The site on this DUF4890 domain-containing protein from Bacteroidota posed a problem of mixed chemistry: its largely helical surface set nonpolar side chains, which favor burial, among many lysines and arginines, which need water or polar partners. The starting design was a 65-residue minibinder with two helices.

Target sequence: MKKLLLVLAMTFMTGLVFSQKSPGKLTPMSGITLTKDQRAKINEVNKNVVKQIEAIKADSNLSKREKFEKTREVREGQEESIKKLLTPEQYAKRQENIEKIKTQKEN

Starting binder sequence: DSHSESEEELDEIFDAILKALDILIKIAKNSKNDDDFMNIIDYILLLIFEAAEKALAKLKKKKKQ

Co-folded model of the target and the binder:
Amino acid sequence: MKKLLLVLAMTFMTGLVFSQKSPGKLTPMSGITLTKDQRAKINEVNKNVVKQIEAIKADSNLSKREKFEKTREVREGQEESIKKLLTPEQYAKRQENIEKIKTQKEN
Amino acid sequence: DSHSESEEELDEIFDAILKALDILIKIAKNSKNDDDFMNIIDYILLLIFEAAEKALAKLKKKKKQ
């Protein structure tokens, strides 16, 4: 029971610490220069993501599976919104960064 | 009782994901600027769902074998 939670939390916290303390660290937005307008709009998207996840977590009518599935939908909506806000070249770079992060983590 | 092992393991995975999302929310709310906020949301959500999909895939593979 708690074993999976501990493993996930340790991986999560380790990634957070390295991300904040290693300025060259690869993130999805690495190497992408955003305009002031793009930055503001992406931050608004992300604020709504946090609001939606908080609402899902607080909904006592949802099972854990339903909460996960709804949160997955929120993540997919976030990605779609970001895609619309970036130029095709910026979005291609984002996707390249994401793929590199996935392959660097090795399962 | 007759509870399936795989059903209980799924519940544990979903619980871990939801708890990781709680931690994400707390960290995001303490962010100091917009760039920090953006990177936290993008990077940590990517990691959470990557770990979740791997755990679900392992469980599905275990049942198949």
């Amino acid at each position: 029971m708690k074993k999976l939670l501990l493993v996930l939390a340790m991986t999560f916290m380790t990634g957070l610490v390295f991300s904040q303390k290693s300025p060259g660290k690869l993130t999805p937005m690495s190497g992408i220069t955003l305009t002031k307008d793009q930055r503001a709009k992406i931050n608004e998207v992300n604020k709504n993501v946090v609001k939606q996840i908080e609402a899902i977590k607080a909904d006592s009518n949802l099972s854990k599976r339903e909460k996960f599935e709804k949160t997955r939908e929120v993540r997919e909506g976030q990605e779609e919104s970001i895609k619309k806000l970036l130029t095709p070249e910026q979005y291609a770079k984002r996707q390249e960064n994401i793929e590199k992060i996935k392959t660097q983590k090795e399962n | 009782d007759s509870h399936s092992e795989s059903e209980e393991e799924l519940d544990e995975i979903f619980d871990a994901i939801l708890k990781a999302l709680d931690i994400l929310i707390k960290i995001a709310k303490n962010s100091k600027n917009d760039d920090d906020f953006m990177n936290i949301i993008d990077y940590i959500l990517l990691l959470i769902f990557e770990a979740a999909e791997k755990a679900l895939a392992k469980l599905k593979k275990k049942k198949k074998q």

Nothing was measured: the structures and all effects on binding were computed, and are best read as plausible estimates. Each variant carried a pair of binder mutations, made on the best design so far and compared with it.

Ile23 to Val with Asn39 to Ser left predicted binding about the same, and the starting design was kept. In the first helix, the shorter valine still lay against the target's Phe12. In the second, position 39 only grazed the target, at Thr27 before and Phe18 after, so it probably had little to lose.

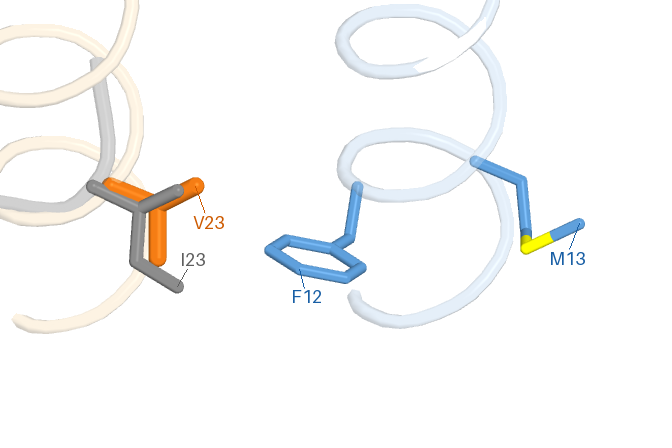
Ile23 to Val near the target's Phe12 and Met13, with the old side chain gray, the new one orange and target residues blue. The close-ups each come from a single predicted structure, whose polar contacts are dashed; the description keeps to bonds found in a majority of the models.

Asp22 to Asn with Phe37 to Met was also neutral in silico and was not retained. Asn22 stayed against the target's Lys57 but, being uncharged, gave up the salt bridge. Phe37 had rested on the target's Asn46, Lys47 and Val50, whereas methionine found no stable partner. New contacts nearby, including binder Ala28 with target Val50, may have compensated.

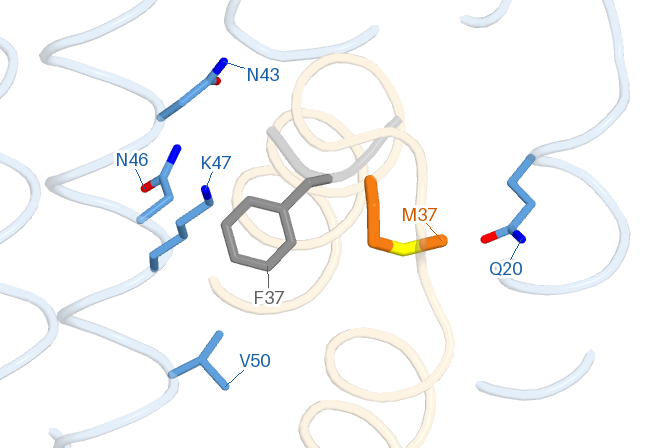
Phe37 to Met, with the target's Asn43, Asn46, Lys47 and Val50.

Ala20 to Val with Leu24 to Phe made no appreciable difference to predicted affinity and was set aside. Both original first-helix residues had skimmed the target's Phe12, and neither replacement held a contact. The added nonpolar bulk did not translate into closer packing.

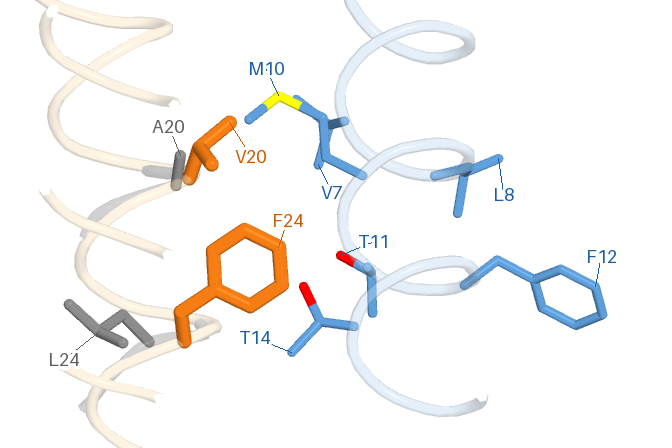
Ala20 to Val and Leu24 to Phe, with the target's Leu8, Thr11 and Phe12.

A variant combining Leu18 to Ile and Glu53 to Lys performed much like the starting design in silico, so it was dropped. Ile18 preserved leucine's packing against the target's Lys64 and Lys67, whose long side chains offer nonpolar surface. The charge reversal at position 53 removed a salt bridge to target Arg72 and placed a positive charge near target Lys102. A new bridge from binder Glu50 to that lysine possibly offset the cost.

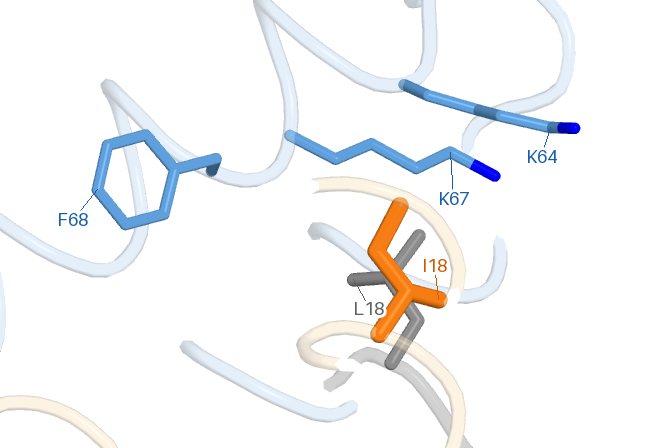
Leu18 to Ile, with the target's Lys64, Lys67 and Phe68.

Glu12 to Gln with Lys29 to Arg gave neither a predicted gain nor a loss, and was not adopted. Glu12 had packed against the target's Met1 and hydrogen-bonded to its backbone, while glutamine lay against target Leu5 instead. Arg29 kept the positive charge and with it the salt bridge to target Glu54.

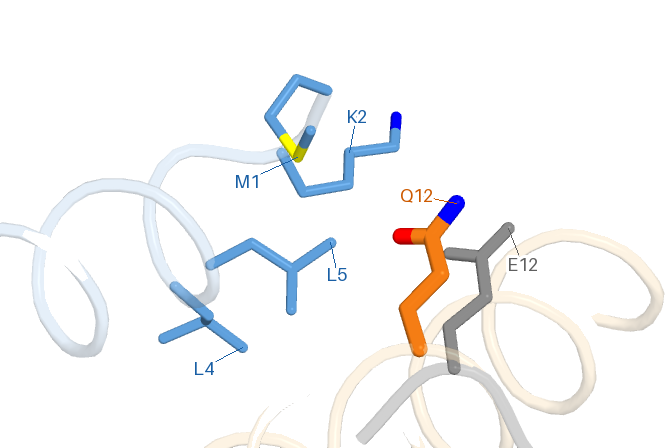
Glu12 to Gln, with the target's Met1, Lys2, Leu4 and Leu5.

Leu21 to Ser with Ile48 to Val produced a poorer predicted binder and was discarded. Leu21, midway along the first helix, had packed against the target's Ile53 and Thr71, and the small, polar serine held neither. In the second helix, Val48 lost isoleucine's contact with target Phe12 and only brushed Thr11. Reduced nonpolar burial was a likely cause, though either mutation could have been responsible.

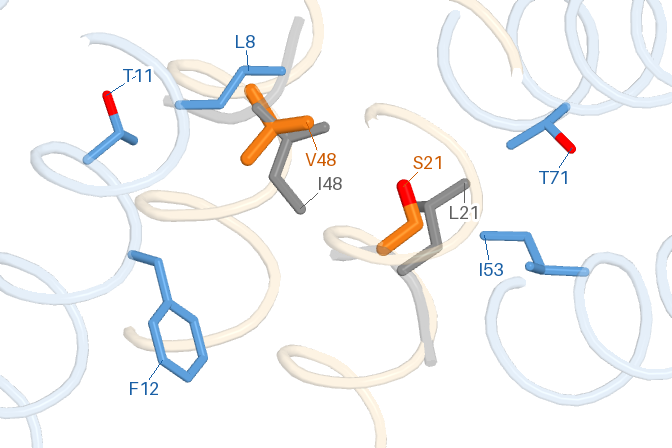
Leu21 to Ser and Ile48 to Val, with the target's Phe12, Ile53 and Thr71.

Glu12 to Ala with Ser31 to His yielded a predicted gain and became the best design so far. Alanine gave up the contacts with the target's Met1, and His31, in the loop between the helices, made only glancing contact with target Lys21. Neither explained the result directly. Elsewhere, binder Leu18 and Ala28 settled against target Lys57 and Val50, respectively, and binder Met38 gained a backbone hydrogen bond to target Asn46, suggesting an indirect effect.

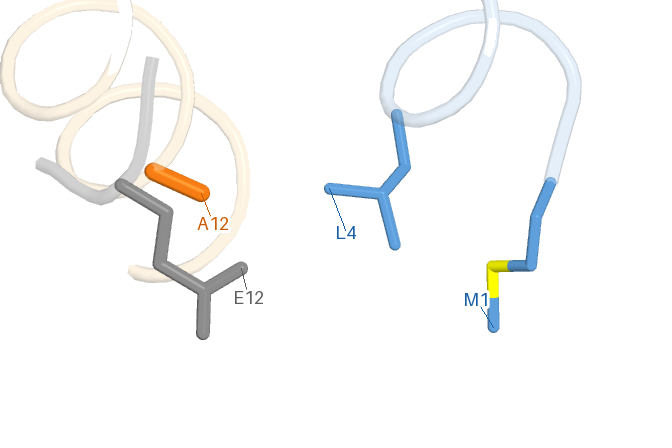
Glu12 to Ala, with the target's Met1 and Leu4.

Leu18 to Tyr with Leu56 to His caused a large predicted loss and was rejected. Leu18 had nestled among the target's Lys57, Lys64 and Lys67; tyrosine lay against Ile53 and Lys57 and lost a backbone hydrogen bond to the latter. His56, late in the second helix, stayed on target Phe68 and added a hydrogen bond to Arg72. The binder shifted, and its Leu21 left target Thr71. Since isoleucine had been tolerated at position 18, the aromatic ring may have been too bulky, although His56 could not be excluded.

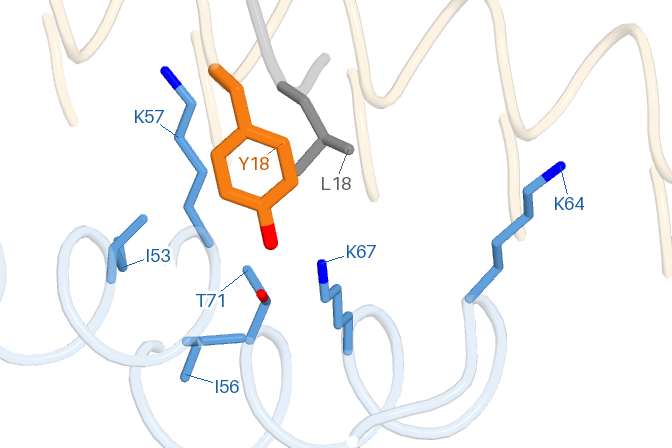
Leu18 to Tyr, with the target's Ile53, Lys57, Lys64 and Lys67.

Ile13 to Val with Glu50 to His had no clear effect on predicted affinity and was not kept. Position 13 lacked a lasting target contact with either residue. His50 gave up the salt bridge to the target's Lys102 but still packed against it and also reached Glu106, an apparently even exchange.

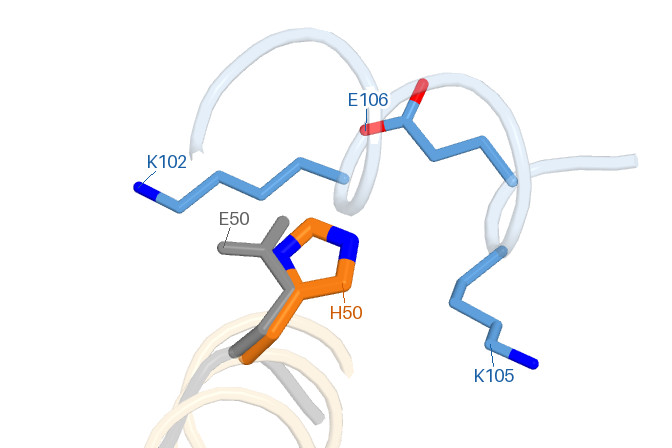
Glu50 to His, with the target's Lys102, Lys105 and Glu106.

The variant with Asp36 to Glu and Tyr43 to Arg outperformed the best design so far in silico and replaced it. Position 36 remained without a stable partner. Tyr43, in the second helix, had rested on the target's Pro28 and Ile101. Arginine instead lay along the target's loop at Lys25 and Thr27, hydrogen-bonded to Gln20 and the Leu26 backbone, and formed a salt bridge with Glu106. The binder shifted, and its Asp35 and Asp42 gained hydrogen bonds to target Asn43 and Gln78, respectively. This polar network plausibly outweighed repulsion from target Lys25, although the two mutations were never separated.

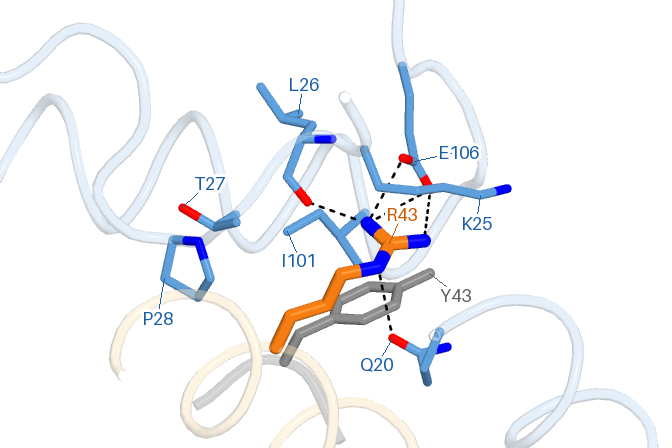
Tyr43 to Arg, with the target's Gln20, Lys25, Leu26, Thr27 and Glu106.

Predicted binding held level with Ala28 to Val and Ile41 to Val, which were not carried forward. The larger Val28 turned a marginal contact with the target's Val50 into proper packing, while position 41 still only grazed that residue. Any benefit may have been canceled by the loss of two interactions at target Lys57: packing by binder Leu18 and the salt bridge from binder Asp22.

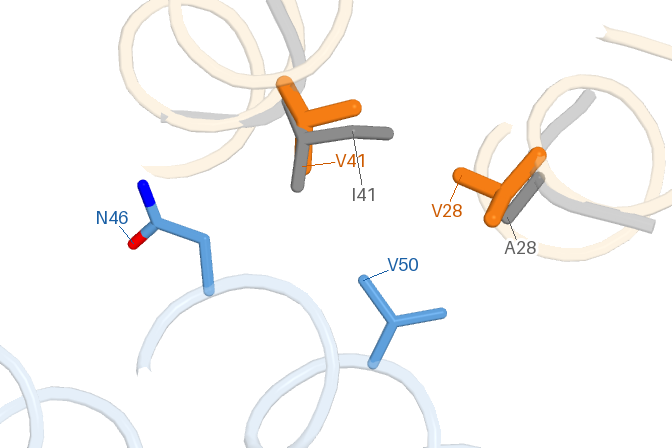
Ala28 to Val and Ile41 to Val, with the target's Asn46 and Val50.

Asp15 to Arg with Leu21 to Arg underperformed by a wide margin in silico and was discarded. The reversal at position 15 removed a salt bridge to the target's Lys64. Arg21 still touched target Ile53 and hydrogen-bonded to Thr71, but brought a charge to a spot that leucine had filled. Binder Leu18 also lost its packing on target Lys64 and its backbone hydrogen bond to Lys57. Two extra positive charges probably suited this lysine-rich face poorly.

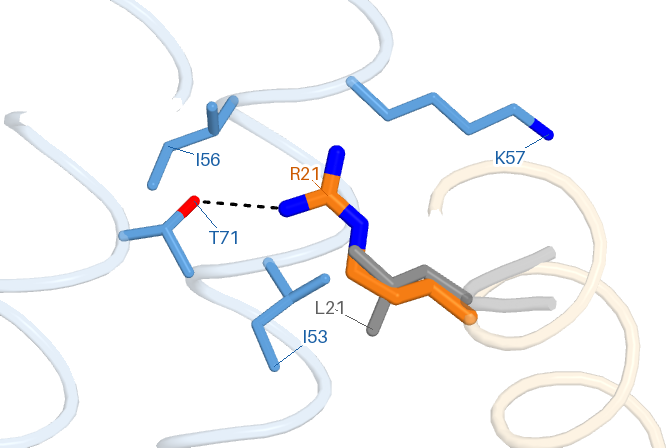
Leu21 to Arg, with the target's Ile53, Lys57 and Thr71.

Asp11 to Tyr with Asp35 to Tyr was about as good a predicted binder as the best design so far, which stayed in place. Tyr11 traded a salt bridge to the target's Lys64 for packing against it. Tyr35, at the start of the second helix, lost a hydrogen bond to target Asn43 but spread across Leu34, Arg39, Ile42 and Asn43. Aromatic surface seemed to substitute for the polar interactions without surpassing them.

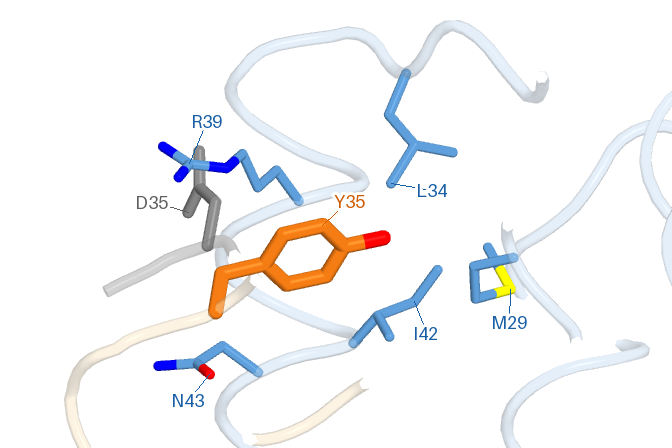
Asp35 to Tyr, with the target's Leu34, Arg39, Ile42 and Asn43.

Ala12 to Arg with Leu46 to Val was expected to enhance affinity, and both mutations were carried forward. Ala12 had just reached the target's Leu6, whereas arginine held no contact. Val46, in the second helix, remained against target Ile98 and Lys102 but no longer met Ile101. These contacts did not account for the predicted gain.

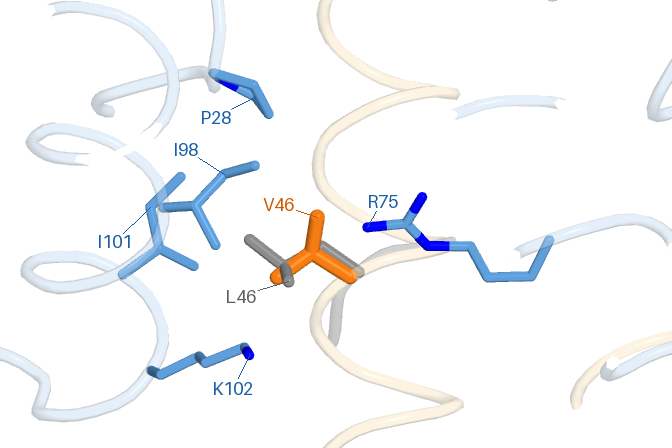
Leu46 to Val, with the target's Ile98, Ile101 and Lys102.

Asp15 to Ser with Phe37 to Thr gave a better predicted binder, which became the best design so far. Serine replaced aspartate's packing and salt bridge at the target's Lys64 with a hydrogen bond, so a negative charge was not required there. Phe37 had by then lost its target contacts, and threonine made none, while binder Ile41 gained packing on target Val50. Removing an unused aromatic ring may have helped, but neither mutation was tested alone.

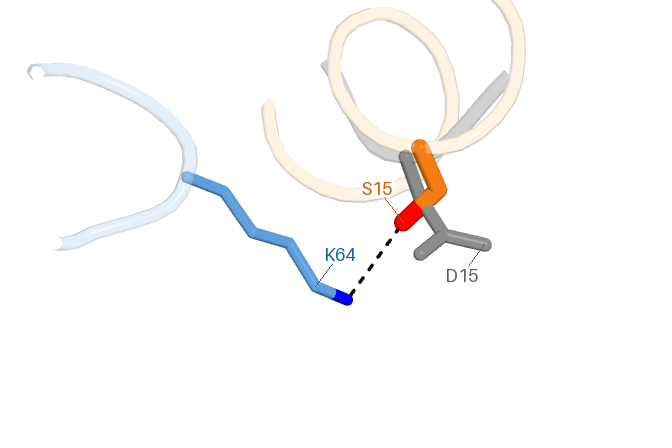
Asp15 to Ser, with the target's Lys64.

Ile17 to Val with Ile40 to Ala left expected affinity essentially unchanged and was not retained. Val17 still packed against the target's Phe68, and position 40 only skimmed target Gln20 before and after. Neither shortening removed a substantial contact.

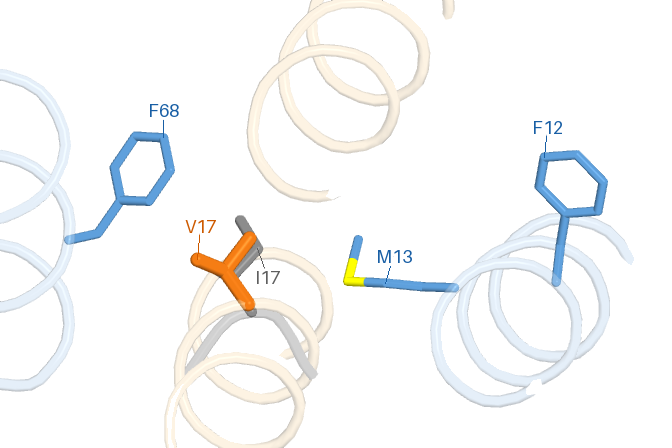
Ile17 to Val, with the target's Phe12, Met13 and Phe68.

Ile13 to Val with Asp22 to Glu was likewise neutral in silico and was set aside. Val13 came only lightly against the target's Leu8, where isoleucine had held no contact. The longer Glu22 reproduced aspartate's packing and salt bridge with target Lys57.

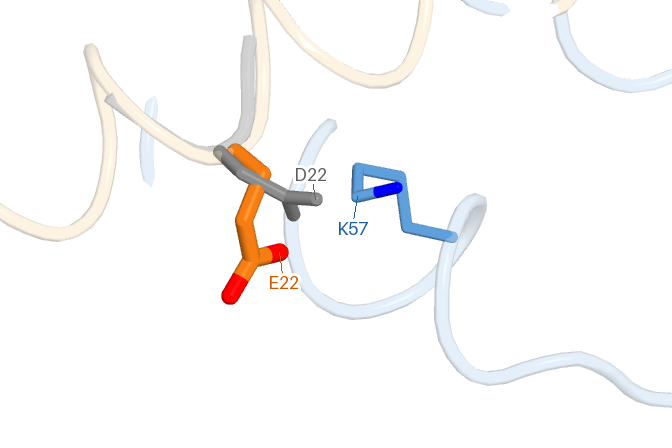
Asp22 to Glu, with the target's Lys57.

The best design overall differed from the start by Glu12 to Arg, Asp15 to Ser, Ser31 to His, Asp36 to Glu, Phe37 to Thr, Tyr43 to Arg and Leu46 to Val. It was a far better predicted binder, and its interface was modelled with confidence.

Final binder sequence: DSHSESEEELDRIFSAILKALDILIKIAKNHKNDDETMNIIDRILVLIFEAAEKALAKLKKKKKQ

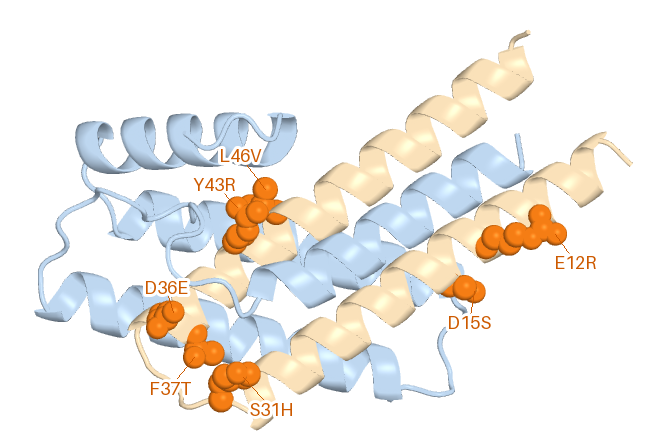
The final complex, with the target pale blue, the binder pale orange and side chains that differ from the start as orange spheres.

Taken together, the predictions favored a nonpolar core with polar partners around it. Binder Leu21 met target Ile53 and Thr71, while leucine or isoleucine suited binder position 18 beside target Lys64 and Lys67. Binder Ile48 covered target Phe12 and Leu16, and binder Phe14, Ile17, Phe49 and Leu56 surrounded target Phe68, although the two phenylalanines were never varied. Valine sufficed at binder positions 17 and 46.

Around this core, the favored designs had arginine at binder position 43, hydrogen-bonding to the target's loop backbone, and serine or aspartate at 15, facing target Lys64. Acidic binder residues at 11, 22, 35, 42, 50 and 53 paired with target lysines and arginines, but those that were replaced appeared individually dispensable. The predictions argued against serine or arginine at binder position 21, arginine at 15 and tyrosine at 18, and possibly against valine at 48 and histidine at 56, with the caution that each was tested only alongside another mutation.